An antibody Fv against a SnoaL-like domain-containing protein

The target, a SnoaL-like domain-containing protein from Gammaproteobacteria: MAFTEQEKLTIEIIDKQLDAYNNRDIEAFAATYHDDVEIHAFPGGLQYQGKDELIKRYGAKFSSLVYLNATSLNRIVNGSYLIDKERACSASETPENIETDVVVIASYQVEDGLIKRVCFMRD

The starting Fv, with its heavy and light variable domains: VH: EVQLVQSGAEVKKPGSSVKVSCKASGGTFRKLDISWVRQAPGQGLEWMGGIIIIHDFTNYAQKFQGRVTITADESTSTAYMELSSLRSEDTAVYYCARIFFGEPYLDSWGQGTLVTVSS VL: NFMLTQPHSVSESPGKTVTISCTRSSGSISSNYLYWYQQRPGSAPTTVIYRGSNRPSGVPDRFSGSIDSSSNSASLTISGLKTEDEADYYCQSGSSSGPNGVFGGGTKLTVL

Modelled complex:
């Protein structure tokens, strides 16, 4: 199934964000987000807002790890919206000894070529 | 480290099915990700599908969707790949390999299983 | 979907250097999802490079991997060629938005 031009741009920015995440590159990661990005949970609603808080939280996470990989297992794309069933694996000591291996639903809304809203759903 | 031992060679007729086993040792089976890759005589490697056992997730290459089923049995630490509606073009060596945690990286390979499809 | 294109064959003399290319047809190539395997006749593949440029334990440092974003390609470079390096070499790549990776067509390396 062919993606629209808008959907190609939506995919591009989310994939750029995942690549930065997997390199633990906080500068490249933050560059994919709006300054006033909203991070939500469902249930739970708004967790925090703003790129400064995003950088603080993800910066701490990236610096604590020696390995981090997030992969989309399944993906739905509709216009400016993208939903991933995302697997995330991480290690703090050696890359070969994975300590965390979780699956979450990560949904994204892209606005003006940047990530404006994220909603996480965890079981 | 993780070791993968596969079932023996098989000769099959067109239209039948084959089920290849891949017994794992040297790790916690439930935490393994297993990929299946085949190689026809004189040809390259072709990814068929894989399973993330702990998350009960399977994924198949579009070419094989509907003909391939990948499963795992924790009680015997064995993964399986079943390919149905066999054709002569399915003659190949079938490999299982361990996937490194969410990457496509195949860091340990089984010895391979030759499946020959002929009348 | 994307394809990885490798030369069908390369050859070079012992002691020399060879480079095997792997070009991705669509989407950006990334070191995070770039691997190289060596396969000798009758044997299962073994890893020589993972994540673009890393060598597993036991792989000699004369094997190296690199990424060229401008040509959307990866390269496996083998210096100081030895006759034991004669094998088929496969690149493999994927992305964070896909399950398991895609293989290149393979390159037969002949050491003359």
């Amino acid at each position: 199934m062919a993606f629209t031009e808008q959907e190609k741009l939506t995919i591009e920015i989310i994939d750029k964000q995942l690549d930065a995440y997997n390199n633990r590159d906080i500068e490249a990661f933050a560059a994919t987000y709006h300054d006033d990005v909203e991070i939500h949970a469902f249930p739970g609603g708004l967790q925090y807002q703003g790129k400064d808080e995003l950088i603080k939280r993800y910066g701490a996470k990236f610096s604590s790890l020696v390995y981090l990989n997030a992969t989309s297992l399944n993906r739905i794309v509709n216009g400016s919206y993208l939903i991933d069933k995302e697997r995330a694996c991480s290690a703090s000591e050696t890359p070969e000894n994975i300590e965390t291996d979780v699956v979450v639903i990560a949904s994204y809304q892209v606005e003006d070529g940047l990530i404006k809203r994220v909603c996480f759903m965890r079981d | 480290e993780v070791q993968l031992v596969q079932s023996g060679a098989e000769v099959k007729k067109p239209g039948s099915s084959v089920k290849v086993s891949c017994k794992a040792s040297g790790g916690t089976f439930r935490k393994l990700d297993i990929s299946w890759v085949r190689q026809a005589p004189g040809q390259g490697l072709e990814w068929m599908g894989g399973i993330i056992i702990i998350h009960d997730f399977t994924n198949y290459a579009q070419k094989f969707q509907g003909r391939v089923t990948i499963t795992a049995d924790e009680s015997t630490s064995t993964a399986y790949m079943e390919l149905s509606s066999l054709r002569s073009e399915d003659t190949a060596v079938y490999y299982c390999a361990r996937i490194f945690f969410g990457e496509p990286y195949l860091d340990s390979w089984g010895q391979g299983t030759l499946v020959t499809v002929s009348s | 979907n994307f394809m990885l294109t490798q030369p069908h064959s390369v050859s070079e003399s012992p002691g020399k250097t060879v480079t095997i290319s792997c070009t991705r047809s669509s989407g950006s190539i990334s070191s995070n999802y770039l691997y190289w395997y060596q396969q000798r006749p009758g044997s299962a593949p073994t890893t020589v490079i993972y994540r673009g440029s890393n060598r597993p334990s036991g792989v000699p440092d004369r094997f190296s991997g690199s990424i060229d974003s401008s040509s959307n390609s990866a390269s496996l470079t083998i210096s100081g060629l030895k006759t034991e390096d004669e094998a088929d070499y496969y690149c493999q790549s994927g992305s964070s938005s896909g399950p398991n990776g895609v293989f290149g067509g393979g390159t037969k390396l002949t050491v003359l």

The site centred on target strands carrying Y67 to L73, R87, C89 and D101 to V103, flanked by a helix bearing L18, N22 and N23 and a loop bearing E96 and I98. In the starting model, heavy D33 and CDR-H2 gathered around target R87 and L73, CDR-H3 lay against Y67 and the loop, and the light chain reached the helix. Residues are numbered sequentially along each chain, not by an antibody scheme. All structures and outcomes here were computed, and none was measured in an assay. Each mutant was built on, and compared with, the best design so far, the incumbent.

1. Against the target, the heavy E103→S mutant was predicted to perform on par with the incumbent. The CDR-H3 glutamate had hydrogen-bonded to target Y67 and rested against it, whereas serine only grazed Y67 and N69. Heavy I52 and light R51 also lost contacts, but heavy F100 reached target P95 and the heavy F101 backbone bonded to Y67, perhaps in compensation. The glutamate stayed.

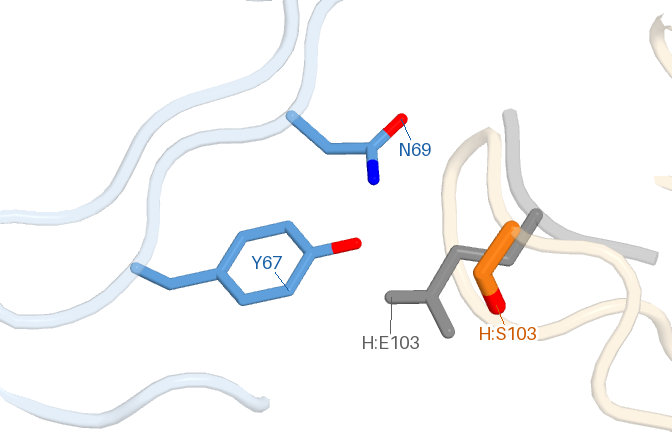
Heavy E103→S beside target Y67 and N69, with the old side chain gray, the new one orange and target residues blue. The close-ups each come from a single predicted structure, whose polar contacts are dashed; the description keeps to bonds found in a majority of the models.

2. What light N32→R did to predicted binding was strengthen it. The CDR-L1 asparagine had hydrogen-bonded to N23 on the target helix. Arginine preserved that bond, lay against target N22 and bonded to its backbone as well. A longer side chain rich in hydrogen-bond donors apparently suited this polar stretch, and the mutant became the incumbent.

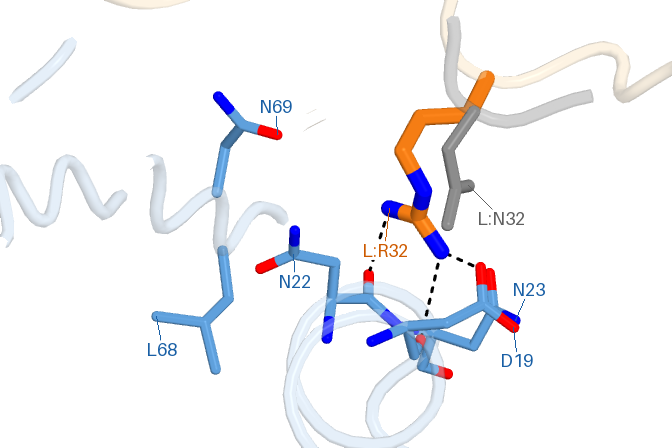
Light N32→R with target D19, N22, N23, L68 and N69.

3. When the binder took on heavy D33→W, its modelled engagement was severely impaired. The CDR-H1 aspartate had formed a salt bridge with target R87. The mutant could not be placed reliably, so its contacts were unknown, but exchanging a small counter-charge for a bulky neutral ring was a likely cause. The aspartate was retained.

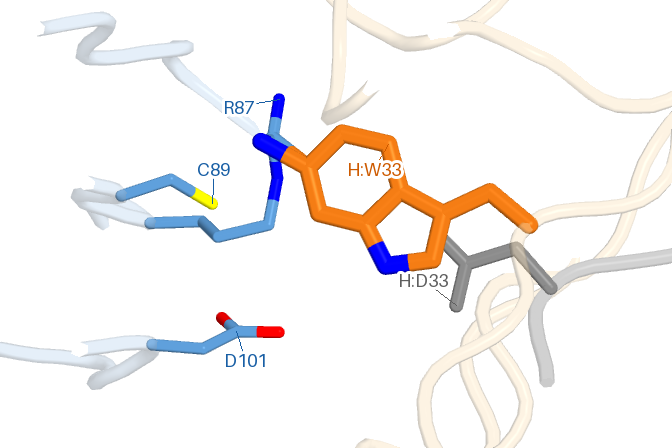
Heavy D33→W with target R87, C89 and D101.

4. Once heavy E103→I was in the sequence, predicted affinity was lower. Isoleucine leaned on target N69 in place of bonding to Y67, and light Y33 lost its own hydrogen bond to N69. Since serine had been tolerated here, the missing glutamate was probably less of a problem than a branched hydrophobic group among polar partners. The replacement was dropped.

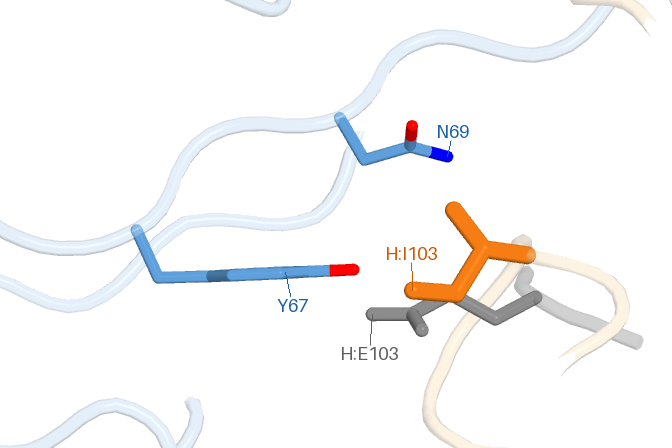
Heavy E103→I with target Y67 and N69.

5. The binder carrying light S96→T matched the incumbent in computed binding. Both residues made the same main-chain hydrogen bond from CDR-L3 to the backbone of target S72. Such a bond uses no side-chain atoms, which presumably explained why an extra methyl mattered little. Serine remained.

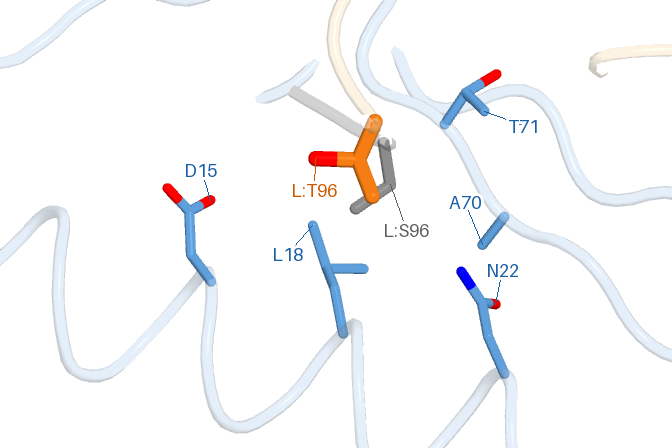
Light S96→T with target D15, L18, N22, A70 and T71.

6. The light R32→D form was predicted to grip the target far less tightly. Aspartate still hydrogen-bonded to target N23 but gave up both the packing and the backbone bond at N22. It was shorter, could not donate to a carbonyl, and may have been repelled by nearby target D19. Arginine kept its place.

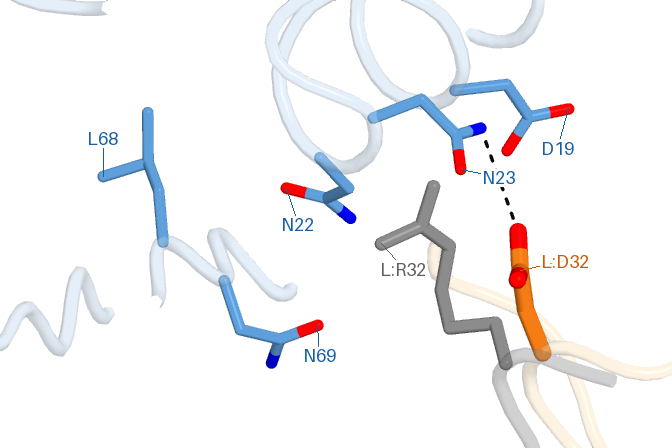
Light R32→D with target D19, N22, N23, L68 and N69.

7. Against the target, the light G101→I mutant performed better than the incumbent in the prediction. Neither residue at this CDR-L3 position made a persistent target contact. Elsewhere, light R32 gained a salt bridge to target D19, while heavy F101 came away from target C89. The benefit was presumably indirect, perhaps a stiffer or better-supported loop, though the contacts did not establish that. The isoleucine was carried forward.

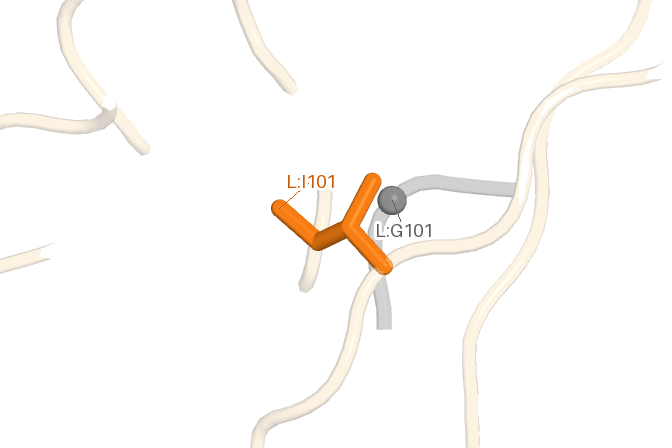
Light G101→I, with no target residue near enough to draw.

8. The effect of heavy F101→R / heavy G102→F / light S30→N was to weaken predicted binding greatly. In CDR-H3, the glycine's backbone bonds to target N69 and T71 gave way to a phenyl ring against R87, C89, I98 and D101. Heavy R101 exchanged the old contact with target I98 for P95, E96 and a backbone bond to Y67, and heavy I52 and F100 lost packing. Light position 30 had no lasting contact before or after. This mutant alone could not apportion the loss, and it was discarded.

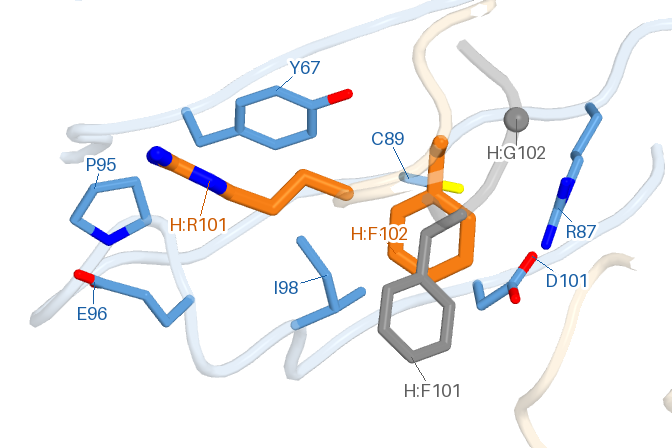
Heavy F101→R / G102→F with target Y67, R87, C89, P95, E96, I98 and D101.

9. With light N100→D, engagement was expected to be preserved. This CDR-L3 position held no stable contact as either amide or acid, so the added charge probably had little to act on. Light R32 lost a hydrogen bond to the backbone of target D19 at no evident cost. The incumbent stood.

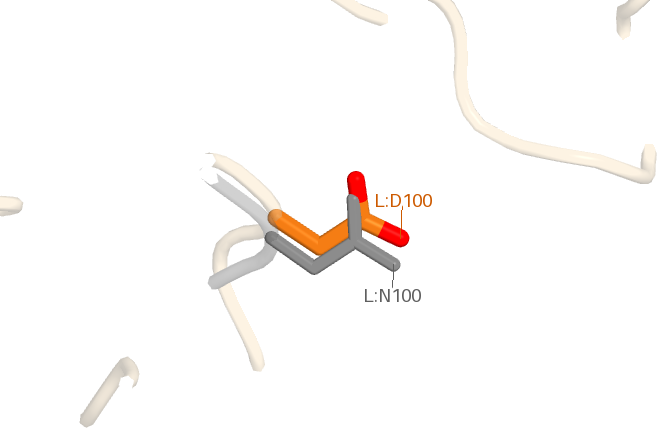
Light N100→D, with no target residue within drawing distance.

10. Once light S30→N was introduced alone, computed affinity was much lower. The CDR-L1 serine had made no consistent contact, and asparagine merely brushed target D19. Packing of heavy I52 on target L73 and heavy F100 on I98 disappeared, as did the light R32 bond to the D19 backbone, while heavy F101, light Y33 and light R51 gained contacts. That suggested a shifted pose but did not account for so large a penalty. Serine was kept.

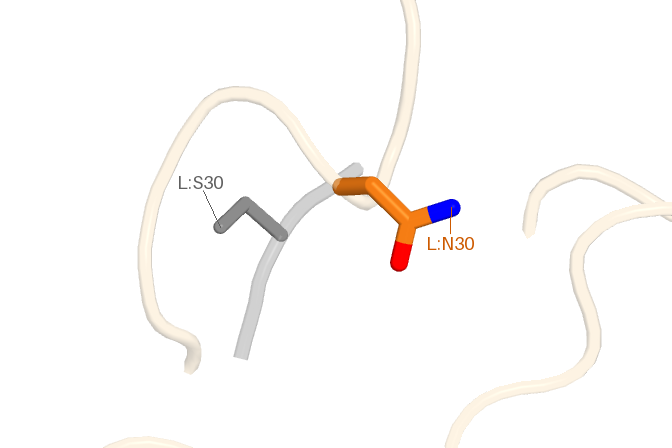
Light S30→N, with the earlier binder laid onto the new pose and no target residue close enough to draw.

11. The binder carrying heavy L32→Y / heavy G102→F / light S30→N fell far short of the incumbent in modelled binding. Of these positions, only heavy 102 steadily touched the target, trading its backbone bonds at N69 and T71 for one at Y67 and packing against Y67, P95 and I98. Heavy I52 and F100 again lost contacts, although light S97 gained a main-chain bond to target S72. Light S30→N had been costly enough alone, so the share of the other replacements was unclear. None was adopted.

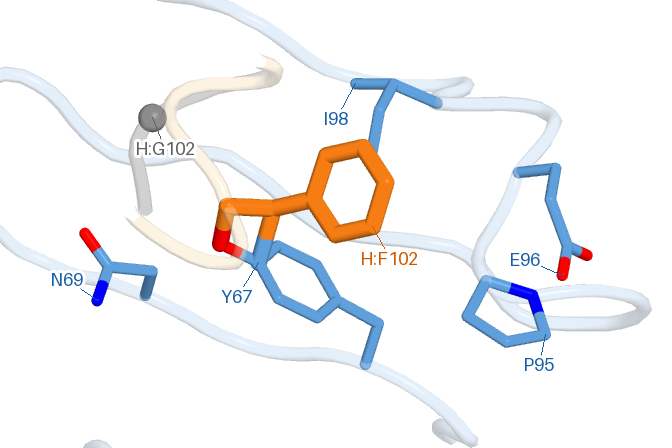
Heavy G102→F with target Y67, N69, P95, E96 and I98, the earlier binder laid onto the new pose.

12. The heavy I54→K / heavy F100→L / light Y33→N form gripped the target less tightly in the prediction. In CDR-H2, lysine lay along target D101 and bonded to its backbone, where isoleucine had hardly reached. However, leucine in CDR-H3 reduced the phenylalanine's packing on target Y67, E96 and I98 to a glancing touch on Y67. In CDR-L1, the shorter asparagine lost the tyrosine's hydrogen bond and packing at target N69. The losses seemingly outweighed the gains, and the set was left behind.

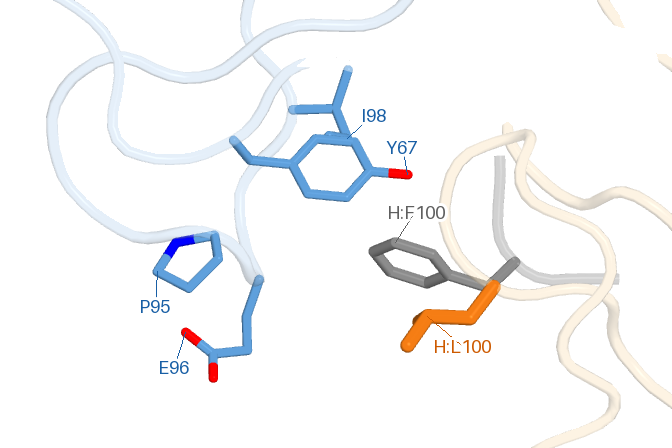
Heavy F100→L with target Y67, P95, E96 and I98.

13. Against the target, the single heavy G102→F mutant was computed to perform far worse than the incumbent. The ring settled against target R87, C89 and I98, but the backbone bonds to N69 and T71 vanished and heavy F100 left Y67 and I98. A large apolar ring probably displaced the loop without offering anything to the polar partners it abandoned. This replacement was thus damaging even without light S30→N, and it was rejected.

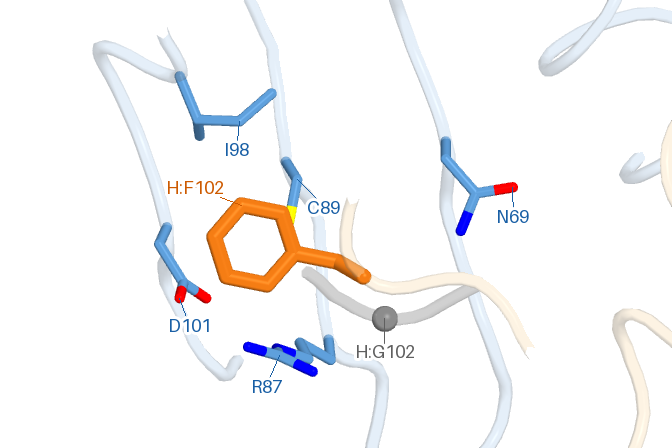
Heavy G102→F with target N69, R87, C89, I98 and D101.

14. What heavy F100→L alone did to predicted binding was leave it about as it was. Leucine gave up the contacts with target Y67, E96 and I98, while neighbouring heavy F101 picked up E96. The ring therefore looked dispensable, which shifted suspicion in mutant 12 to heavy I54→K, light Y33→N or the combination. The incumbent was unchanged.

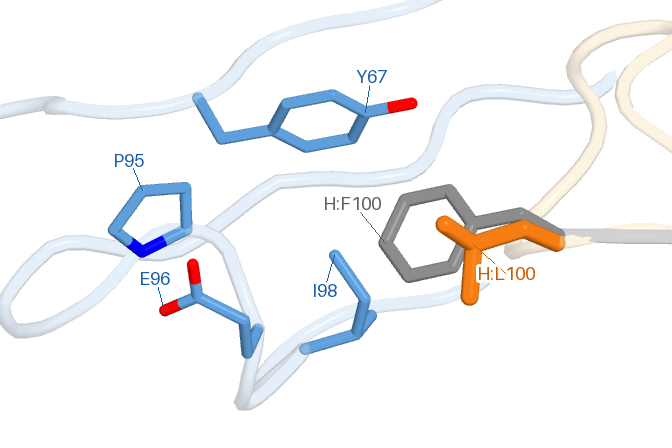
Heavy F100→L beside target Y67, P95, E96 and I98.

15. When the binder took on heavy F101→R / heavy G102→N / light G98→S, its predicted engagement was enhanced. Heavy R101 kept the contact with target I98, added Y67 and bonded to the P95 backbone. Heavy N102 replaced the glycine's backbone bonds with hydrogen bonds to target Y67 and N69, including the N69 main chain, and nestled against N69, R87 and C89. Unlike phenylalanine, a compact amide could plausibly fill this space and satisfy its polar groups. Light position 98 still only skimmed target T71 and S72, light S96 gained a bond to N22, and heavy F100 and light Y33 shed some packing. No replacement could be credited alone, and all three entered the incumbent.

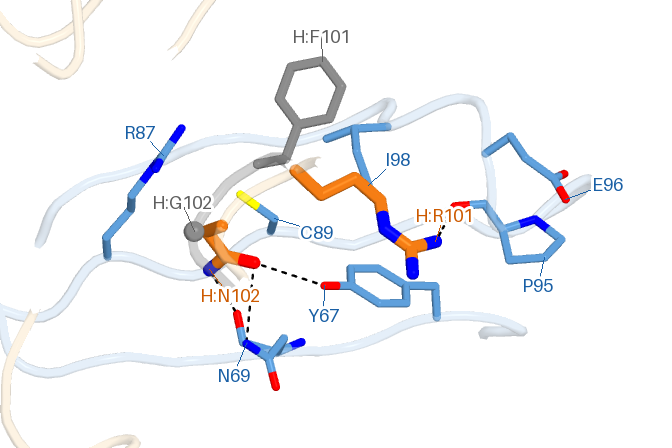
Heavy F101→R / G102→N with target Y67, N69, R87, C89, P95, E96 and I98.

16. Once heavy F57→Q / light S96→N / light P99→F were in place, expected affinity was far lower. Each position kept its old partners. The CDR-H2 glutamine added hydrogen bonds to target N74 and K85, light N96 reached L18, and light F99 gained a main-chain bond to S72, while heavy H55 lost its packing on R87. These contacts explained the result poorly. Changing both heavy F57 and light P99 may have spoiled the hydrophobic fit around their shared partner, target L73. The mutant was set aside.

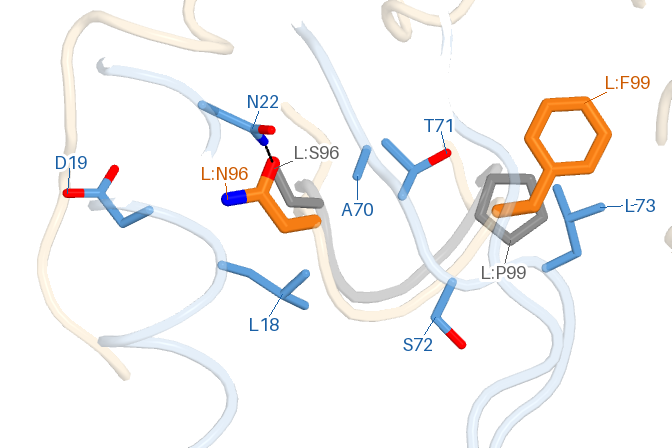
Light S96→N / P99→F with target L18, D19, N22 and A70 to L73.

17. The binder carrying heavy I52→L underperformed the incumbent in predicted binding. Both isomers sat in CDR-H2 against target L73 and R87, and heavy N102 and light R32 even gained hydrogen bonds. The contacts offered no explanation, although the β-branched shape may simply have fitted better. Isoleucine stayed.

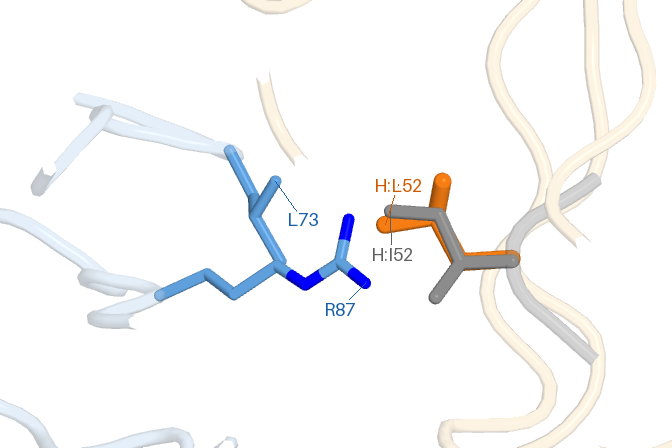
Heavy I52→L with target L73 and R87.

The best design overall was mutant 15, which carried heavy F101→R / G102→N and light N32→R / G98→S / G101→I. It was predicted to bind far better than the starting Fv, with a confidently modelled interface.

Its sequence: VH: EVQLVQSGAEVKKPGSSVKVSCKASGGTFRKLDISWVRQAPGQGLEWMGGIIIIHDFTNYAQKFQGRVTITADESTSTAYMELSSLRSEDTAVYYCARIFRNEPYLDSWGQGTLVTVSS VL: NFMLTQPHSVSESPGKTVTISCTRSSGSISSRYLYWYQQRPGSAPTTVIYRGSNRPSGVPDRFSGSIDSSSNSASLTISGLKTEDEADYYCQSGSSSSPNIVFGGGTKLTVL

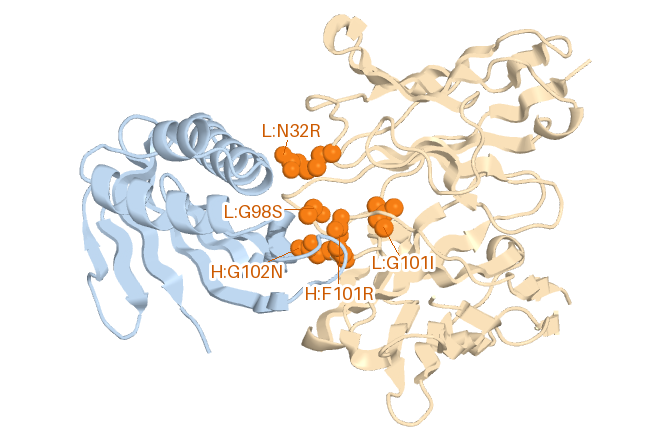
The whole final complex, with the target pale blue, the binder pale orange and side chains that differ from the start as orange spheres.

Taken together, the predictions favoured a small acid at heavy 33 opposite target R87, with heavy H55 against R87 and D101 to V103, and hydrophobic cover for target L73 from heavy I52, heavy F57 and light P99. At the helix they favoured a long cationic donor at light 32, reaching target D19, N22 and N23. Around target Y67 and N69 they favoured a polar network of heavy R101 and N102, introduced together with light S98 and supported by heavy E103 and light Y33. Serine or threonine served at light 96, whose backbone paired with target S72. Positions without direct contact mattered too, with isoleucine preferred to glycine at light 101 and serine to asparagine at light 30. The predictions argued against bulky aromatics at heavy 33 or 102, an acid at light 32, isoleucine at heavy 103 and even leucine at heavy 52.